# Nanobody variants against a fungal ribonuclease H

A leucine on a helix of ribonuclease H from Leotiomycetes sat at the center of the site, within reach of both CDR1 and CDR3 of the starting nanobody. All structures and binding effects described here were predicted by a model, and none was measured.

Target sequence: MVFVMRIYVDGGCRGNGKPGSIGAASAVFKYRAGRKRAWTTDLPESPLPTNQRAEITAIILALEQALLKYGRIQSNPRQGIPRLDVKIYSDSKYAIGCMTEWISKWRDNGWKNAAGKPVANRDLIMMASGLDG

Starting nanobody: QVQLQESGGGLVQPGGSLRLSCAASGFTISTHAMYWVRQAPEKGLEWVSTIGIILGNIYYADSVKGRFTVSRDNAKNTLYLQMNSLKPEDAAQYYCAKTSYRGGRISPFYRGQGTQVTVSS

Residues were numbered sequentially along each chain, without an antibody numbering scheme. The central leucine, target Leu67, lay against binder Ala33, Tyr35, Thr99 and Ile106. CDR2 covered the same helix around target Ile60 and Glu64, while binder Gly104 and Ile106 in CDR3 paired their backbones with a target strand at Val86 and Leu84. Each variant was made from the parent sequence, meaning the best design up to that point, and compared with it.

## Valine in place of Thr99

Valine in place of Thr99 in CDR3 left predicted binding about the same. The two side chains are similar in shape, and both rested on target Leu67, suggesting that the hydroxyl mattered little. Binder Asn57 gained a hydrogen bond to target Glu64, but the parent sequence was kept.

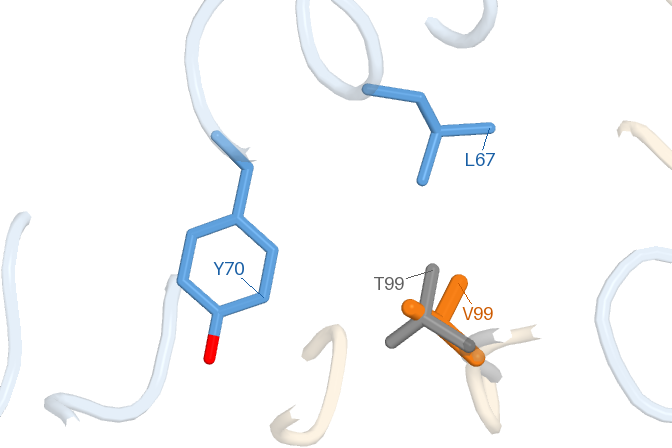
Valine in place of Thr99 near target Leu67 and Tyr70, with the old side chain gray, the new one orange and target residues blue. These views use one predicted model apiece and draw its polar contacts as dashes; some don't hold up in repeat predictions, and the text doesn't count them.

## Methionine in place of Tyr101

Methionine in place of Tyr101 in CDR3 was computed to be neutral and was not adopted. It preserved the packing against target Leu63 and Val86, reached Asp132, and formed backbone hydrogen bonds with Leu131 and Gly133. A flexible nonpolar chain could apparently stand in for the ring.

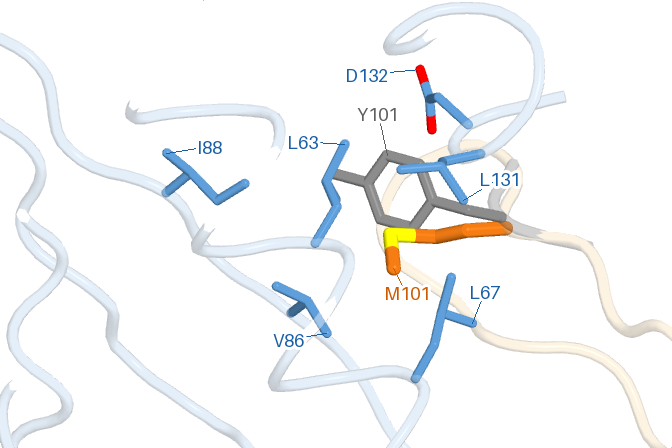
Methionine in place of Tyr101, with target Leu63, Val86, Leu131 and Asp132.

## Phenylalanine in place of Tyr101 and tyrosine in place of Pro108

Phenylalanine in place of Tyr101 and tyrosine in place of Pro108, both in CDR3, were together predicted to weaken binding and were dropped. In the parent sequence, Tyr101 met target Leu63 and Val86, and Pro108 met target Ile81. The variant could not be placed reliably, so its contacts offered no explanation and neither mutation could be singled out.

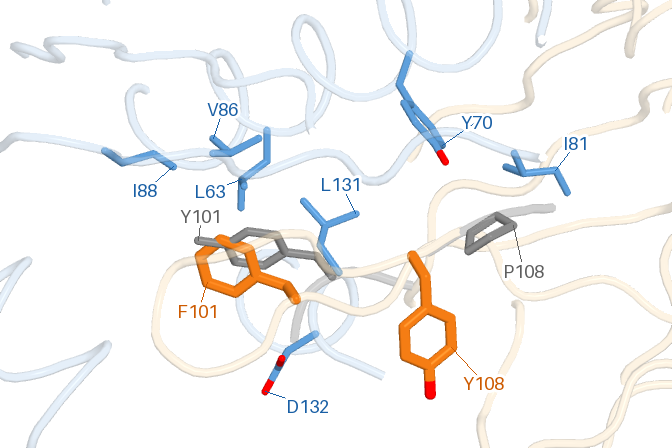
Phenylalanine in place of Tyr101 and tyrosine in place of Pro108, with target Leu63, Tyr70, Ile81 and Val86.

## Asparagine in place of Arg102

With asparagine in place of Arg102 in CDR3, predicted binding hardly moved. Either residue only grazed target Asp132, so the positive charge probably contributed little there. Arginine stayed.

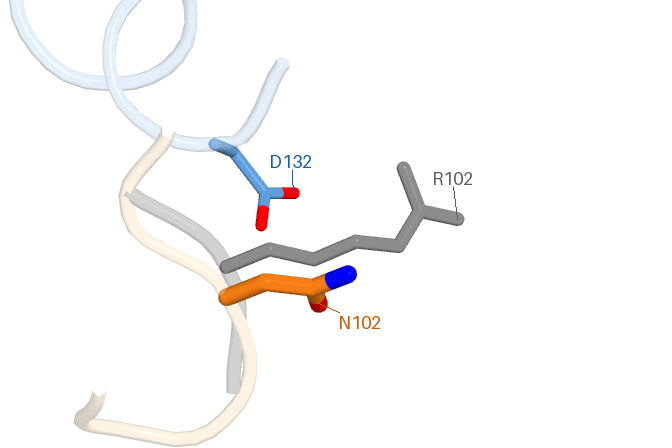
Asparagine in place of Arg102, with target Asp132.

## Phenylalanine in place of Ile54

The variant with phenylalanine in place of Ile54 in CDR2 was predicted to bind better and became the parent sequence. Isoleucine had touched target Thr57, Ile60 and Leu61. The ring exchanged Leu61 for Thr41, and its backbone hydrogen-bonded to target Glu64. Binder Asn57 also bonded to that glutamate and binder Thr50 reached target Leu68, although binder Tyr35 lost its packing on target Leu67. The broader side chain may have seated CDR2 more snugly along the helix.

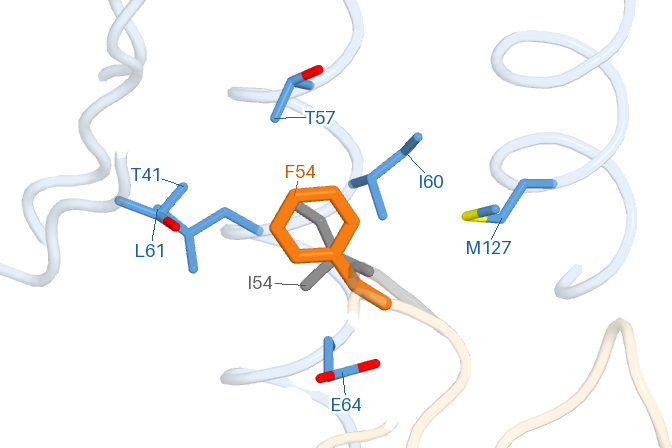
Phenylalanine in place of Ile54, with target Thr41, Thr57, Ile60, Leu61 and Glu64.

## Aspartate in place of Ile106

Aspartate in place of Ile106 in CDR3 was computed to be highly unfavorable and was discarded. Isoleucine had nestled between helix and strand, among target Ala66, Leu67, Tyr70, Leu84 and Val86. No dependable binding mode emerged for the variant. A likely reason was the cost of stripping water from a carboxylate to bury it among largely nonpolar groups.

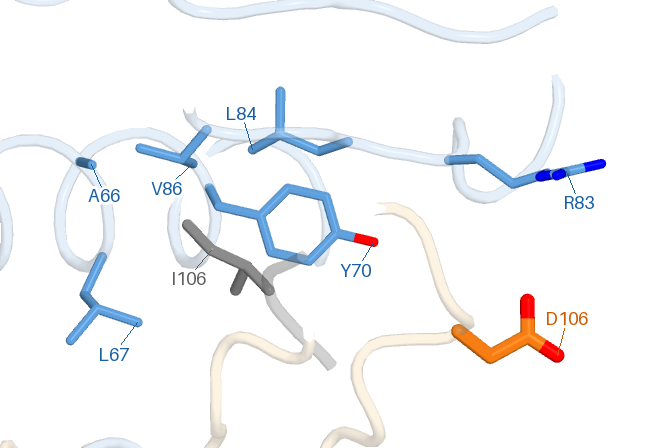
Aspartate in place of Ile106, overlaid on the earlier design's pose, with target Ala66, Leu67, Tyr70, Leu84 and Val86.

## Leucine in place of His32

Leucine in place of His32 in CDR1 made no clear difference to predicted binding, and histidine remained. Leucine still lay against target Gly130 but could not hydrogen-bond to its backbone as histidine had. Binder Tyr101 lost a backbone bond with target Asp132, while binder Ile53 gained contact with target Ile60. These changes seemed either minor or offsetting.

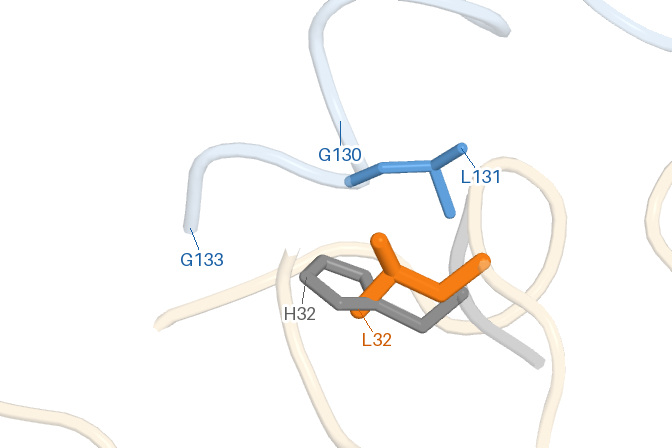
Leucine in place of His32, with target Gly130, Leu131 and Gly133.

## Asparagine in place of Arg105

Asparagine in place of Arg105 in CDR3 was computed to be neutral and was not kept. Arginine had formed a salt bridge with target Asp85 while sitting near the positive charge of target Arg83. Asparagine merely brushed the target, so an attraction and a repulsion may have disappeared together.

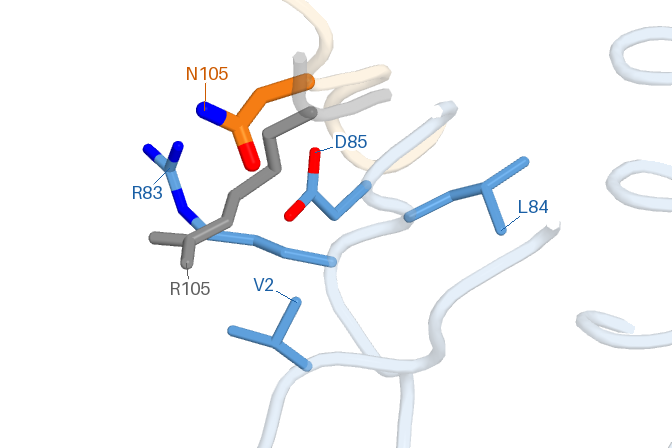
Asparagine in place of Arg105, with target Val2, Arg83, Leu84 and Asp85.

## Arginine in place of Asn57

A variant with arginine in place of Asn57 in CDR2 was predicted to bind about as well as the parent sequence, which was retained. The longer side chain hydrogen-bonded to target Thr41 instead of Glu64, apparently an even trade. The added positive charge found no salt bridge with the glutamate.

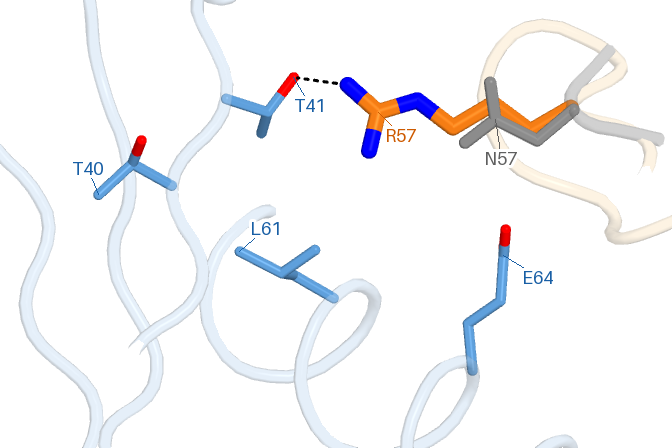
Arginine in place of Asn57, with target Thr40, Thr41, Leu61 and Glu64.

## Phenylalanine in place of Gly104

Phenylalanine in place of Gly104 in CDR3 was predicted to strengthen binding and was carried forward. Glycine had offered only backbone pairing with target Val86. Phenylalanine kept that bond and set its ring among target Ile59, Leu63, Val86, Ile88 and Met99.

The nanobody shifted, bringing its Phe54 onto target Leu63, Glu64 and Leu67, while its Thr50 and Ile53 gave up contacts. Filling a hydrophobic pocket probably drove the gain, though the repositioning may have helped.

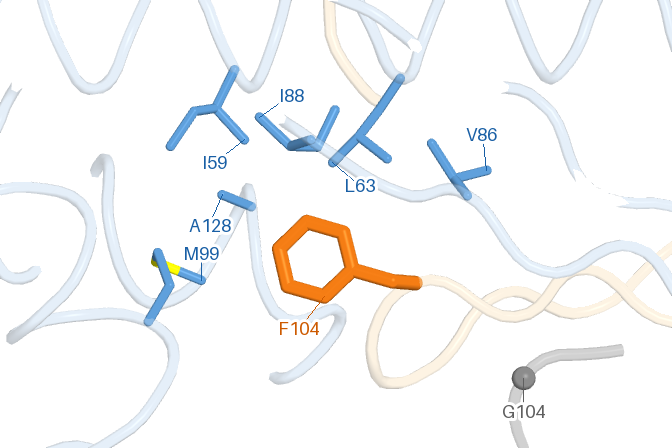
Phenylalanine in place of Gly104, with the old binder overlaid on the new pose beside target Ile59, Leu63, Val86, Ile88 and Met99.

## Proline in place of Asn57

Proline in place of Asn57 in CDR2 was predicted to weaken binding greatly and was rejected. In this parent sequence, Asn57 bonded to target Glu64 through its backbone. Proline, which has no amide hydrogen to donate, scarcely reached the glutamate, and binder Phe54 and Leu55 lost packing along the helix. Since arginine had been tolerated earlier, the loss more likely reflected a disturbed backbone than a need for asparagine.

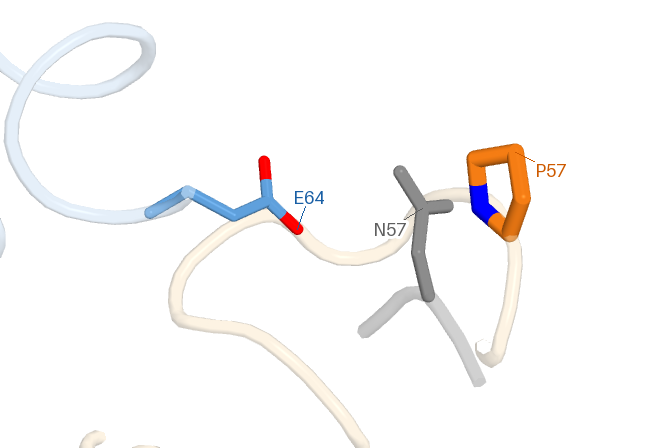
Proline in place of Asn57, with target Glu64.

## Aspartate in place of Gly52 and glycine in place of Phe104

Aspartate in place of Gly52 in CDR2, combined with glycine in place of Phe104 in CDR3, was computed to be strongly unfavorable. The aspartate pressed a negative charge against target Glu64, which glycine had only skimmed. Removing the ring vacated the hydrophobic pocket, although backbone pairing with target Val86 survived, and the nanobody shifted. Undoing the earlier gain probably explained part of the loss, and repulsion may have added to it. Neither mutation was kept.

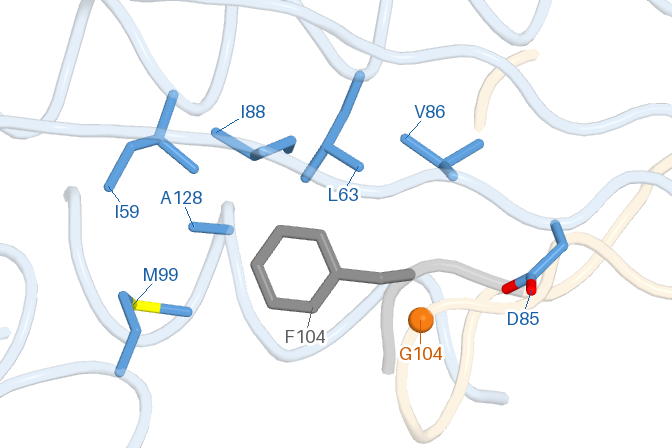
Glycine in place of Phe104, with target Ile59, Leu63, Val86, Ile88 and Met99.

## Glutamine in place of Gly103 and glycine in place of Pro108

With glutamine in place of Gly103 and glycine in place of Pro108, both in CDR3, the nanobody was predicted to bind far better, and this variant became the parent sequence. Position 103 kept its backbone bond with target Ser129. Position 108 traded packing on target Ile81 for a backbone hydrogen bond to Tyr70.

Binder Thr50, Thr99 and Arg105 gained packing on target Leu68, Tyr70 and Arg83, respectively, while binder Phe109 lost some of its contacts. Glycine may have let the loop relax against the helix, but neither mutation was tested alone, so the credit belonged to the pair.

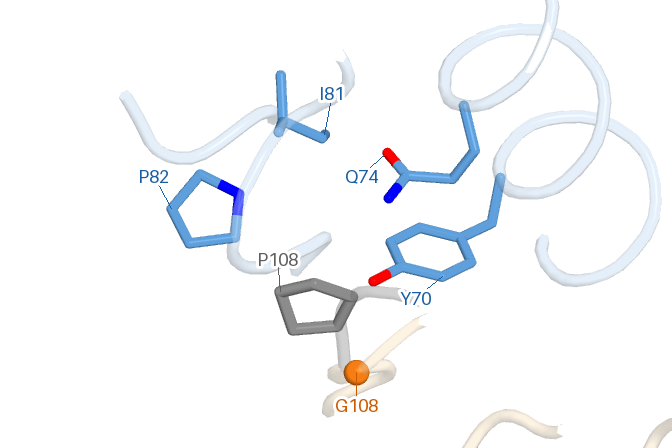
Glycine in place of Pro108, with target Tyr70, Gln74, Ile81 and Pro82.

## Arginine in place of Phe54 and valine in place of Phe109

The variant carrying arginine in place of Phe54 in CDR2 and valine in place of Phe109 in CDR3 was predicted to bind much worse and was set aside. Phe54 had covered target Ile60, Leu63, Glu64, Leu67 and Met127, and Phe109 had leaned on target Gln74. The model found no trustworthy arrangement for the new complex. A charge on the mostly nonpolar patch was a plausible cause, though its effect could not be separated from the valine's.

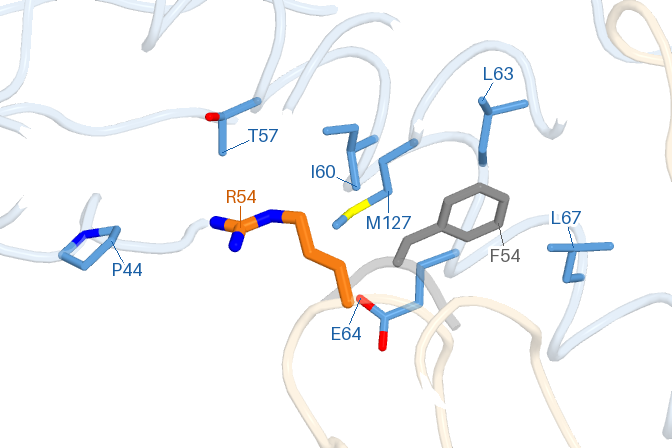
Arginine in place of Phe54, with target Ile60, Leu63, Glu64, Leu67 and Met127.

## Serine in place of Gly56 and tyrosine in place of Gly108

Serine in place of Gly56 in CDR2 and tyrosine in place of Gly108 in CDR3 were jointly computed to be very unfavorable, and both glycines stayed. Gly56 had lightly touched target Glu64, whereas serine made no lasting contact. Tyr108 preserved the backbone bond to target Tyr70.

Elsewhere, binder Phe54 slid off target Leu63, Glu64 and Leu67 toward Thr57, and binder Ile53 moved onto target Ile60 and Leu67. Either glycine may have permitted a loop shape that a larger residue resisted, but the local contacts did not explain so large a loss.

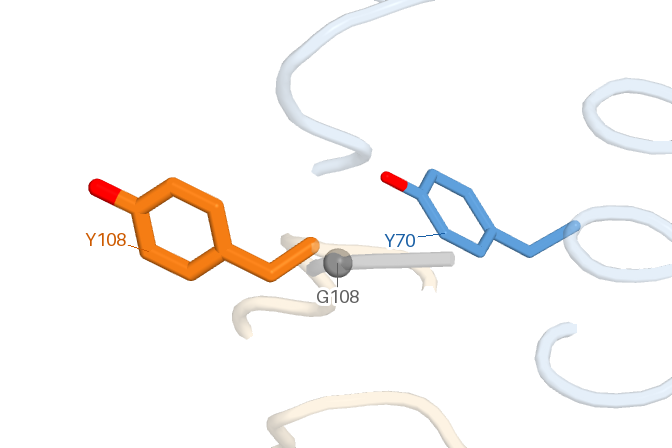
Tyrosine in place of Gly108, with target Tyr70.

## Tyrosine in place of Ser107

Tyrosine in place of Ser107 in CDR3 left computed binding essentially unchanged and was not adopted. Both residues lay against target Arg83, so the ring seemed to add little. Binder Tyr59 gained a hydrogen bond to target Glu64 as framework Trp47 lost contact with target Leu68.

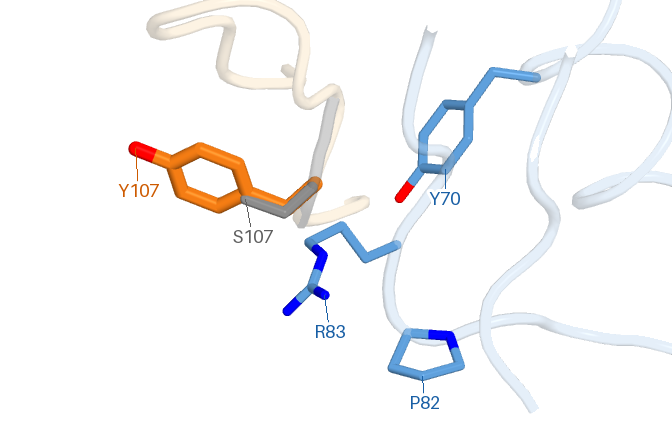
Tyrosine in place of Ser107, with target Tyr70, Pro82 and Arg83.

## The final design and the target's preferences

The best design carried phenylalanine in place of Ile54, glutamine in place of Gly103, phenylalanine in place of Gly104 and glycine in place of Pro108. It was predicted to bind far better than the starting nanobody, and its interface was modelled with confidence.

Final nanobody: QVQLQESGGGLVQPGGSLRLSCAASGFTISTHAMYWVRQAPEKGLEWVSTIGIFLGNIYYADSVKGRFTVSRDNAKNTLYLQMNSLKPEDAAQYYCAKTSYRQFRISGFYRGQGTQVTVSS

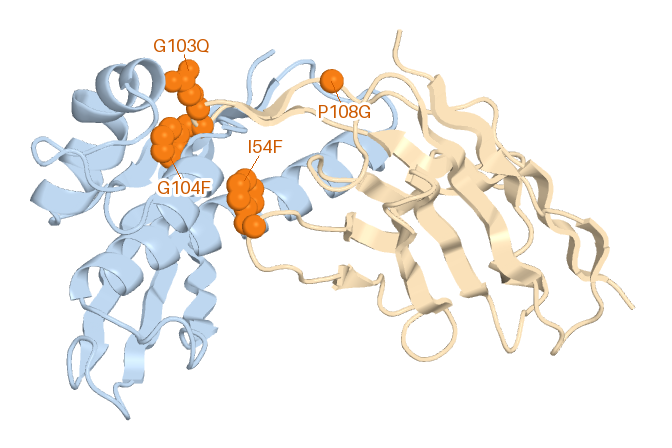
The whole final complex, with the target pale blue, the binder pale orange and the side chains that differ from the start as orange spheres.

The predictions favored large hydrophobic side chains on the helix bearing target Leu67 and between it and the neighboring strand. On the binder, that meant an aromatic ring at 54 over target Ile60, Leu63 and Leu67, another at 104 reaching target Ile59, Ile88 and Met99, and a nonpolar residue such as isoleucine at 106. Backbone hydrogen bonds accompanied this packing, from CDR2 to target Glu64 and from CDR3 to target Tyr70, Leu84, Val86 and Ser129. Binder Gln103 and Gly108 were favored as a pair.

Binder positions 32, 99, 102, 105 and 107 each tolerated the substitution tried, as did 101 with methionine and 57 with arginine, but none brought a predicted gain. The predictions argued most directly against aspartate at 106 and proline at 57. On evidence from paired mutations only, they also discouraged arginine at 54, an acid at 52 beside target Glu64, serine at 56 and tyrosine at 108.